A glutamate on one of the target's helices sits in the middle of this site, with small side chains on the turn before it and a loop and strand alongside. The target is a bacterial RidA family protein, and the binder is a nanobody of 121 residues.

The target reads: MGAQTQAVMRNIEVALKAVSAGWGDVVRRTIYTLHPTEFEVITAAIESVWGSQEHPAQTIIGVTGLAVSGLLIEIDVTAAVTRLVM

The starting nanobody reads: QVQLVESGGGSVQAGGSLRLSCAASGVTFGKYLLGWFRQAPGKQREFVAAISWDTGKIYYADSVKGRFTITRDNAKNTMYLQMDSLKPEDTAVYYCNALEFGGQQIAKSYWGQGTQVTVSS

Co-folded model of the target and the binder:
């Protein structure tokens, strides 16, 4: 659980950087997992990657399956990004 | 207010042992996960171990399983990390952390100032 959560969060960091966003721009985290009662290890793994003192609104949802065999967790984020164009 | 103070860091030869302590004041109300993180120079911060303060459930990173042991003393509000079979790769600043939960939300996160652990080959 912890290793997959860290990997997902690092991939999200790459995606945020690709649009010039950071952790402080994230307004919502939604967590889908086969094991929602492991939320403590999930949260600790998120904390190891998370680069803001503020955490967004978060929902953790237990699911019966994910699209890829062996996958324990999927995380979506919503970020609010302001772009100035000259 | 939660305050975390680490101690027990130092220098040791590879294969040696150290014990870290985290004194956690103000952790008397609510649900907390207390844990250890570490950061080596030029690397990302890494989860090491954690213990649920209300249930006692324990979590370890795969890299430290079988070598590190987390324990708690509820009477002293103190968490310990016993580190055995230390390797040069364990060299880092070790941080005590507390996560306060409101339901499944993180209400607040607290960090200690860190303690240096150096493992020489």
């Amino acid at each position: 659980m912890g290793a997959q959560t860290q990997a997902v969060m690092r991939n999200i960091e790459v995606a945020l950087k690709a649009v010039s966003a950071g952790w402080g721009d994230v307004v919502r985290r939604t967590i889908y997992t086969l094991h929602p009662t492991e939320f403590e290890v999930i949260t600790a793994a998120i904390e190891s990657v998370w680069g803001s003192q503020e955490h967004p609104a978060q929902t953790i949802i237990g699911v019966t399956g994910l699209a890829v065999s062996g996958l324990l967790i999927e995380i979506d984020v919503t970020a609010a990004v302001t772009r100035l164009v000259m | 207010q939660v305050q975390l103070v680490e101690s027990g860091g130092g220098s040791v030869q590879a294969g040696g042992s150290l014990r870290l302590s985290c004194a956690a004041s103000g952790v008397t109300f609510g649900k907390y996960l207390l844990g250890w993180f570490r950061q080596a120079p030029g690397k990302q911060r890494e989860f090491v171990a954690a213990i649920s303060w209300d249930t006692g459930k324990i979590y370890y990173a795969d890299s430290v399983k079988g070598r590190f042991t987390i324990t708690r003393d509820n009477a002293k509000n103190t968490m310990y990390l016993q580190m055995d079979s230390l390797k040069p790769e364990d060299t880092a600043v070790y941080y005590c952390n507390a996560l306060e939960f409101g339901g499944q939300q993180i209400a607040k996160s607290y960090w200690g100032q860190g303690t240096q652990v150096t493992v020489s080959s």

Numbering runs straight along each chain, with no antibody scheme. Every structure here is a model, and every verdict on binding comes from computation rather than experiment.

That central glutamate is the target's Glu47. At the start, it hydrogen bonds to the nanobody's Ser109 and Trp111. The nanobody's CDR2 gathers around the target's Glu40, while CDR3 runs along the target's His55 to Ile60. We compare each candidate with the template, the best design up to that point.

We begin with L33K/S109G, which gives a large predicted loss. In the template, Leu33 of CDR1 rests against the target's Glu40, and Ser109 of CDR3 bonds to its Glu47. A lysine might seem a natural partner for a glutamate, but glycine gives up the serine's hydroxyl, and the candidate cannot be placed reliably on the target. Either substitution could be responsible.

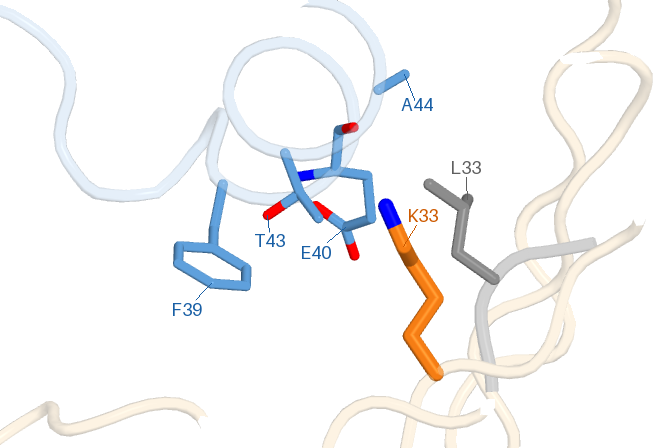
L33K near the target's Phe39, Glu40, Thr43 and Ala44, with the old side chain gray, the new one orange and target residues blue. The close-ups each come from a single predicted structure, whose polar contacts are dashed; only those that persist from model to model count as bonds in the text.

L33G/F101Y underperforms in silico. Glycine removes the side chain that met the target's Glu40, while tyrosine adds a hydroxyl to the CDR3 ring that lay against its Phe39 and Thr43. The modelled binding mode is uncertain, so we cannot follow the new contacts, and the template stays.

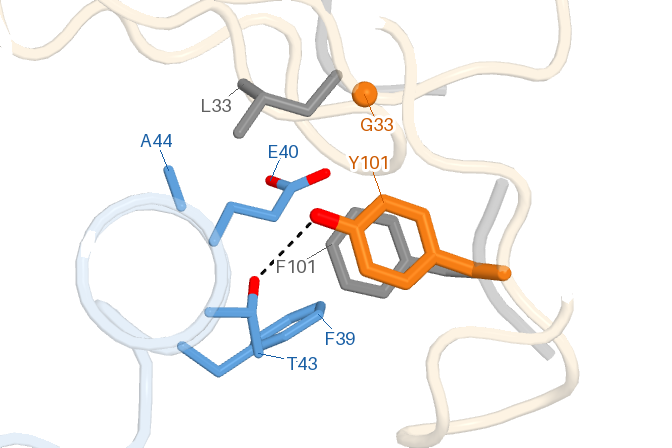
F101Y and L33G with the target's Phe39, Glu40, Thr43 and Ala44.

S52H/A107V is predicted to boost binding. In CDR2, His52 keeps the serine's hydrogen bond to the target's Glu40 and adds ring contact with it. Position 107 of CDR3 has no lasting hold on the target as alanine or valine. Elsewhere, the nanobody's Asp54 is no longer close to the like charge of Glu40, its Asn97 bonds to the target's Glu47, and its Ser109 reaches the target's His55. The histidine is a plausible contributor, though the pair is tested together. Both enter the template.

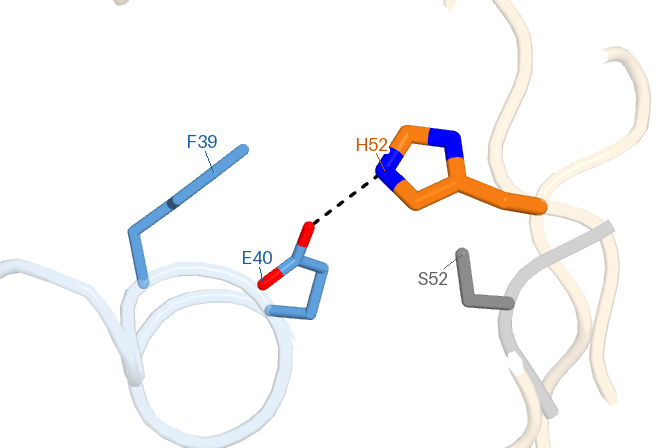
S52H beside the target's Phe39 and Glu40.

H52I/I106W is predicted to diminish binding sharply. Isoleucine cannot make the histidine's hydrogen bond to the target's Glu40. Tryptophan may be too bulky for the spot where CDR3's Ile106 nestles against the target's Thr43 and His55. No dependable complex emerges to distinguish these explanations.

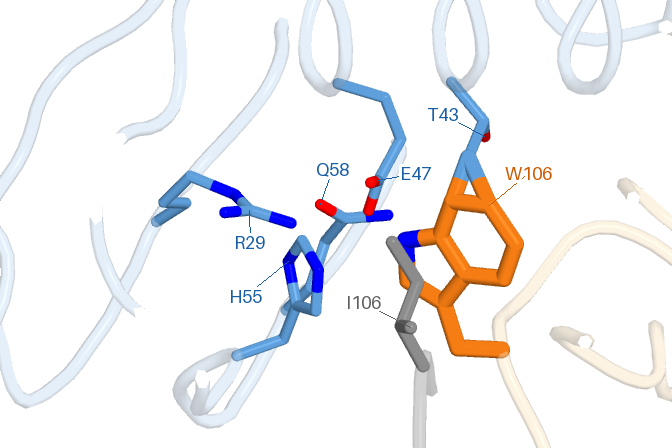
I106W among the target's Arg29, Thr43, Glu47, His55 and Gln58.

With Q104F/S109N, we see a large predicted loss. The template's Gln104, in CDR3, bonds through its backbone to the target's Gln58 and through its side chain to the backbone of Ile60. Ser109 bonds to the target's Glu47, His55 and Gln53 backbone. Phenylalanine has no polar group, and asparagine's is larger and differently placed, so both networks may suffer, but the candidate's position is unresolved.

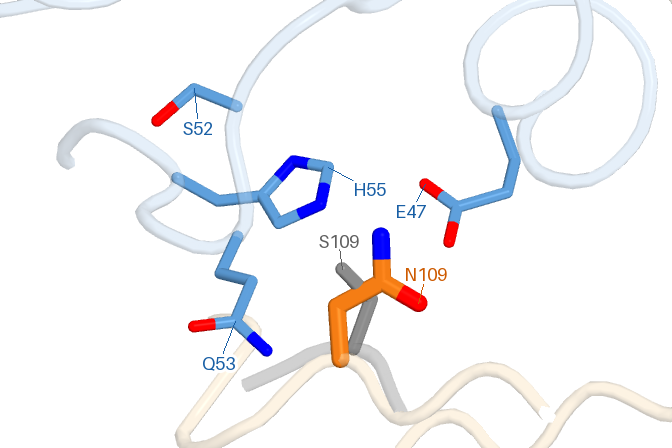
S109N, laid onto the earlier design's pose, with the target's Glu47, Ser52, Gln53 and His55.

Y59H/S109G is predicted to be harmful. Tyr59 of CDR2 leans on the target's Glu40 and hydrogen bonds to it, whereas the shorter histidine only grazes Val41. Gly109 merely brushes the target's His55, and the serine's bonds are gone. The loss probably reflects a looser grip on the glutamates, in shares we cannot separate.

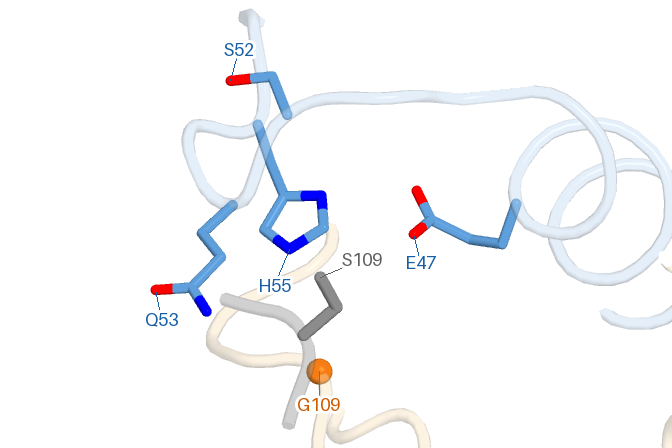
S109G with the target's Glu47, Ser52, Gln53 and His55.

N97Y/S109L underperforms badly in silico. Both original CDR3 residues offer compact hydrogen-bond donors to the target's Glu47. Their replacements are bulkier, and leucine's side chain cannot donate at all. Crowding a carboxylate while withdrawing its partners is a reasonable suspicion, although there is no trustworthy model to check it against.

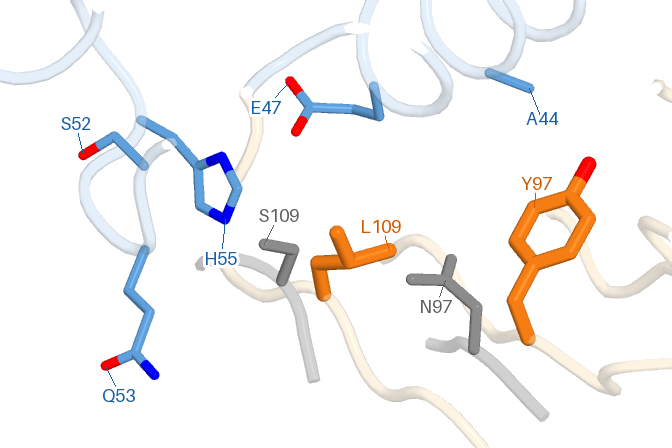
S109L and N97Y with the target's Ala44, Glu47, Ser52, Gln53 and His55.

F101Y, now on its own, is predicted to be helpful and joins the template. The ring stays against the target's Phe39 but leaves Thr43, and the backbone of the nanobody's framework Arg45 gains a hydrogen bond to the target's Gln6. The new hydroxyl has no evident partner, so the contacts do not fully explain the gain. This casts suspicion on Gly33 in the earlier pairing, though the template has changed since then.

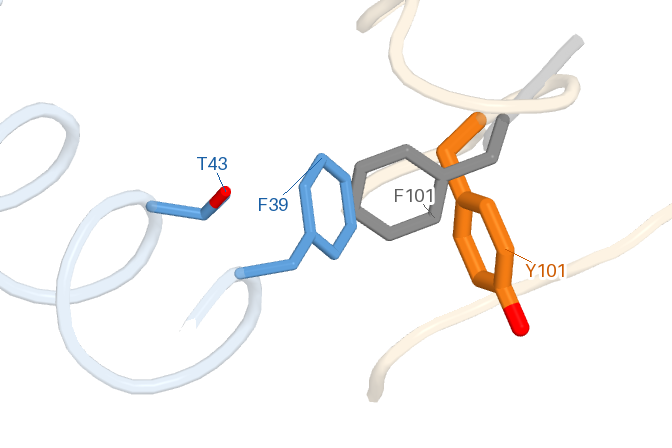
F101Y beside the target's Phe39 and Thr43.

K57R/V107T brings a predicted gain, and both substitutions are carried forward. CDR2's position 57 makes no persistent contact here as lysine or arginine. Val107 only skimmed the target's Glu54, but Thr107 pairs backbone to backbone with its His55, and the neighbouring Lys108 settles against Glu54. Meanwhile, the nanobody's Leu33 leaves the target's Glu40, Tyr59 loses its hydrogen bond there, and Leu99 leaves the target's Thr43. Better alignment of CDR3 with the target's loop may outweigh those losses.

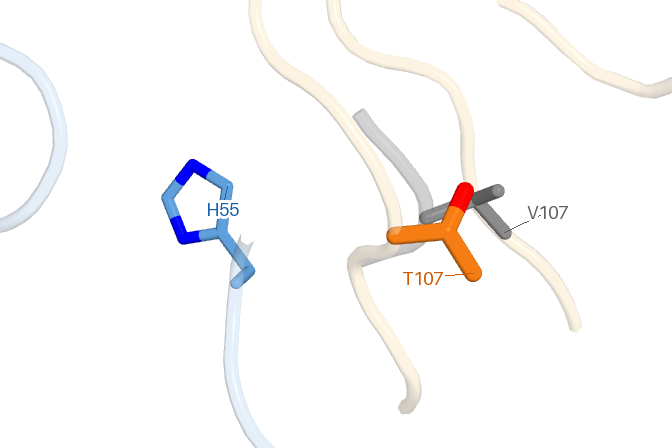
V107T next to the target's His55.

Q105L/K108H is predicted to be very harmful. In the template's CDR3, the Gln105 side chain bonds to the backbone of the target's Gln58, and Lys108 forms a salt bridge with its Glu54. Leucine cannot make that bond, and histidine is shorter and mostly uncharged. Either change could account for the failure to find a convincing complex.

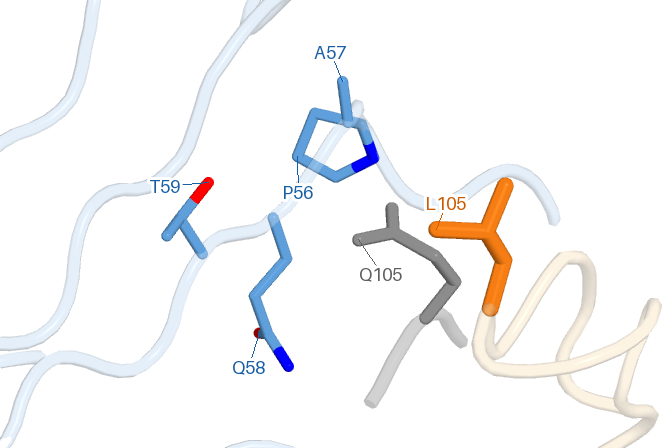
Q105L, laid onto the earlier design's pose, with the target's Pro56, Ala57, Gln58 and Thr59.

I106L/T107F outperforms the template in silico and replaces it. Leu106 keeps the isoleucine's contacts with the target's Thr43 and His55 and extends to Phe39 and Gln58, although the nanobody's Gln105 no longer lies against Gln58. Phe107 preserves the backbone pairing with His55, which evidently does not require threonine. Leucine branches farther from the backbone than isoleucine and may fill this space better, but the credit belongs to the pair.

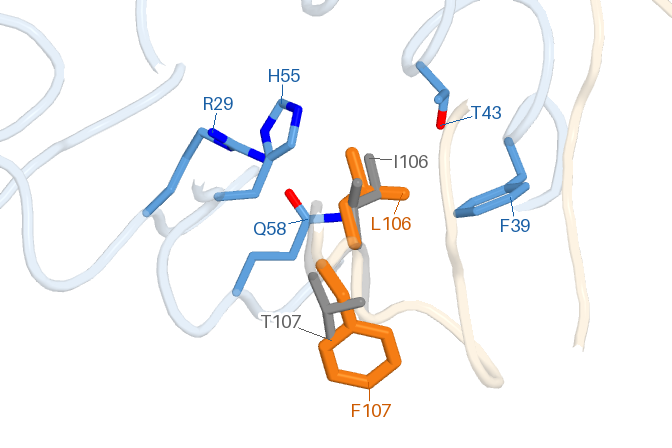
I106L and T107F with the target's Arg29, Phe39, Thr43, His55 and Gln58.

G103D alone produces a large predicted loss. This CDR3 glycine makes only glancing contact with the target's Phe39, and the aspartate candidate has no well-defined placement, so contacts tell us little. The loop may need glycine's backbone freedom, or a negative charge may be unwelcome near this acidic surface.

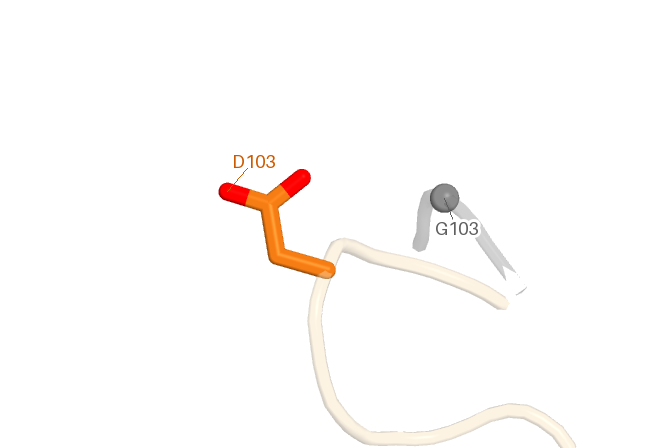
G103D, laid onto the earlier design's pose, with no target residue close enough to be drawn.

Q104L is predicted to weaken binding severely. The glutamine lies along the target's Thr59 and Ile60, and its amide bonds to the Ile60 backbone. Leucine is similar in size but lacks that amide, and the model no longer settles on a binding mode. With nothing else changed, we can infer that nonpolar contact alone is insufficient here.

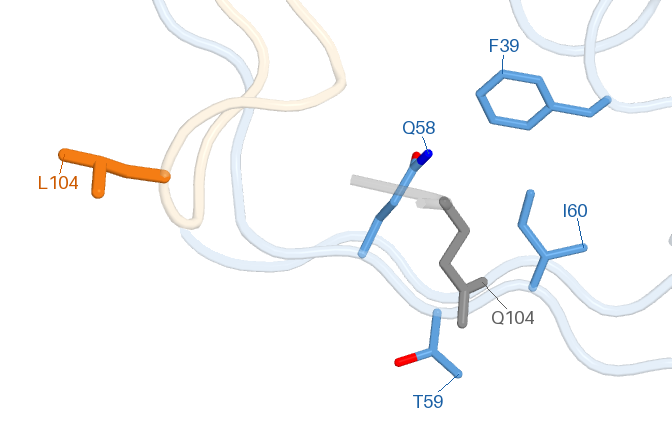
Q104L, laid onto the earlier design's pose, with the target's Phe39, Gln58, Thr59 and Ile60.

L99M underperforms in silico. At this CDR3 position, methionine keeps leucine's contact with the target's Glu47 and also reaches Thr43. However, the nanobody's Arg45 loses its bonds to the backbone of the target's Glu47 and Ser48, and Leu106 comes away from the target's Gln58. The longer side chain may be nudging the whole binder, gaining locally at a cost elsewhere.

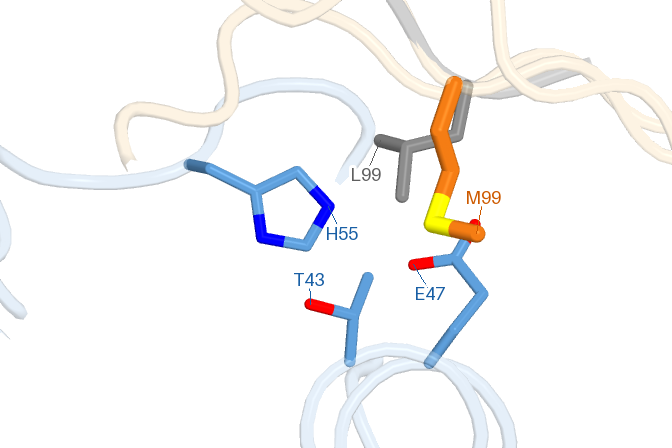
L99M with the target's Thr43, Glu47 and His55.

For S109Q, the predicted loss is large. The serine bonds to the target's Glu47 and His55, and its backbone pairs with that of Gln53. Glutamine is polar too, yet it yields no credible complex. Together with the glycine, asparagine and leucine candidates, this suggests that the position needs a hydrogen-bonding group held very close to the backbone.

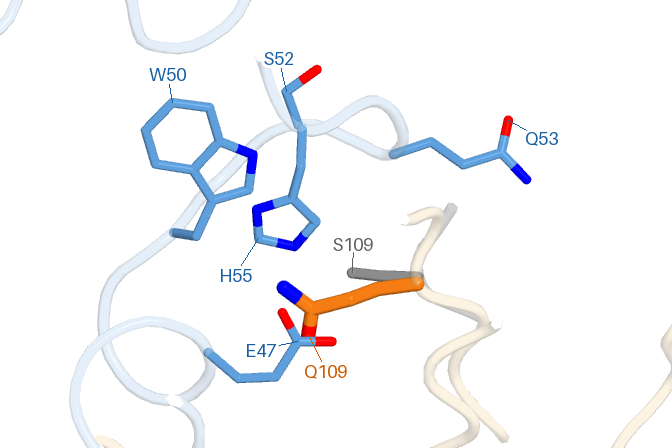
S109Q, laid onto the earlier design's pose, with the target's Glu47, Trp50, Ser52, Gln53 and His55.

N97M/Q104Y is predicted to diminish binding. Met97 loses the asparagine's hold on the target's Glu47. Tyr104 keeps the backbone bond to the target's Gln58 and touches Phe39 and Ile60, but lacks the bond to the Ile60 backbone. The nanobody's Gln105 regains contact with Gln58, while Tyr101, Leu106 and Trp111 slip from the target's Phe39, Gln58 and Glu47, respectively. An aromatic ring can evidently fit at 104, but the new contacts seem not to repay the lost ones.

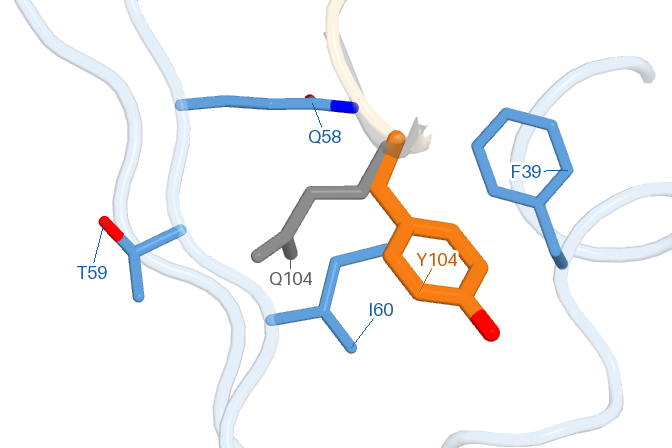
Q104Y with the target's Phe39, Gln58, Thr59 and Ile60.

The best design overall is therefore the template formed by I106L/T107F, which differs from the start by S52H/K57R/F101Y/I106L/A107F. It far outperforms the starting nanobody in silico, and its interface is modelled with confidence.

Its sequence is: QVQLVESGGGSVQAGGSLRLSCAASGVTFGKYLLGWFRQAPGKQREFVAAIHWDTGRIYYADSVKGRFTITRDNAKNTMYLQMDSLKPEDTAVYYCNALEYGGQQLFKSYWGQGTQVTVSS

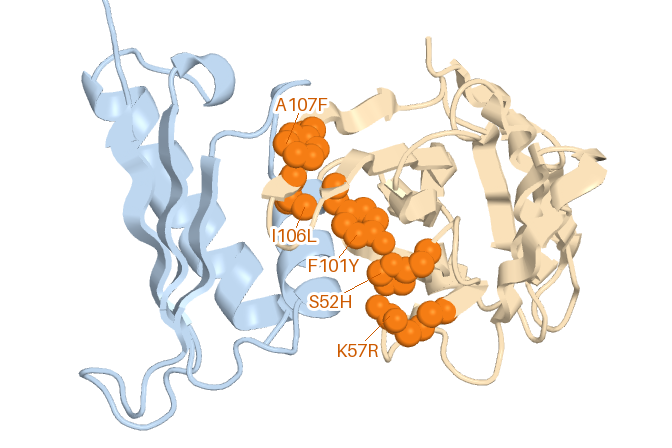
The final complex, with the target pale blue, the binder pale orange and the side chains that differ from the start as orange spheres.

So what does this target want? At its Glu47, the predictions favor compact donors, the nanobody's Asn97 and especially Ser109, with Leu99 and Trp111 alongside. At its Glu40, they favor polar rings and positive charge, supplied by His52, Tyr59 and Arg57, which forms a salt bridge in the final model. The framework's Phe37 and Phe47 cover the target's Ala44, and Arg45 bonds to the backbone around the helix end.

Along the target's loop and strand, the predictions favor a CDR3 that satisfies exposed backbone, using the amides of Gln104 and Gln105 and the main chain at 107 and 109, with Lys108 facing the target's Glu54. Tyr101 suits the target's Phe39, and a medium aliphatic side chain, Leu106, suits the space between its Phe39, Thr43 and His55. The changes they argue against are enlarging or removing the side chain at 109, trading the bonding amides for nonpolar or aromatic groups, lengthening Leu99 to methionine, and putting aspartate in place of Gly103.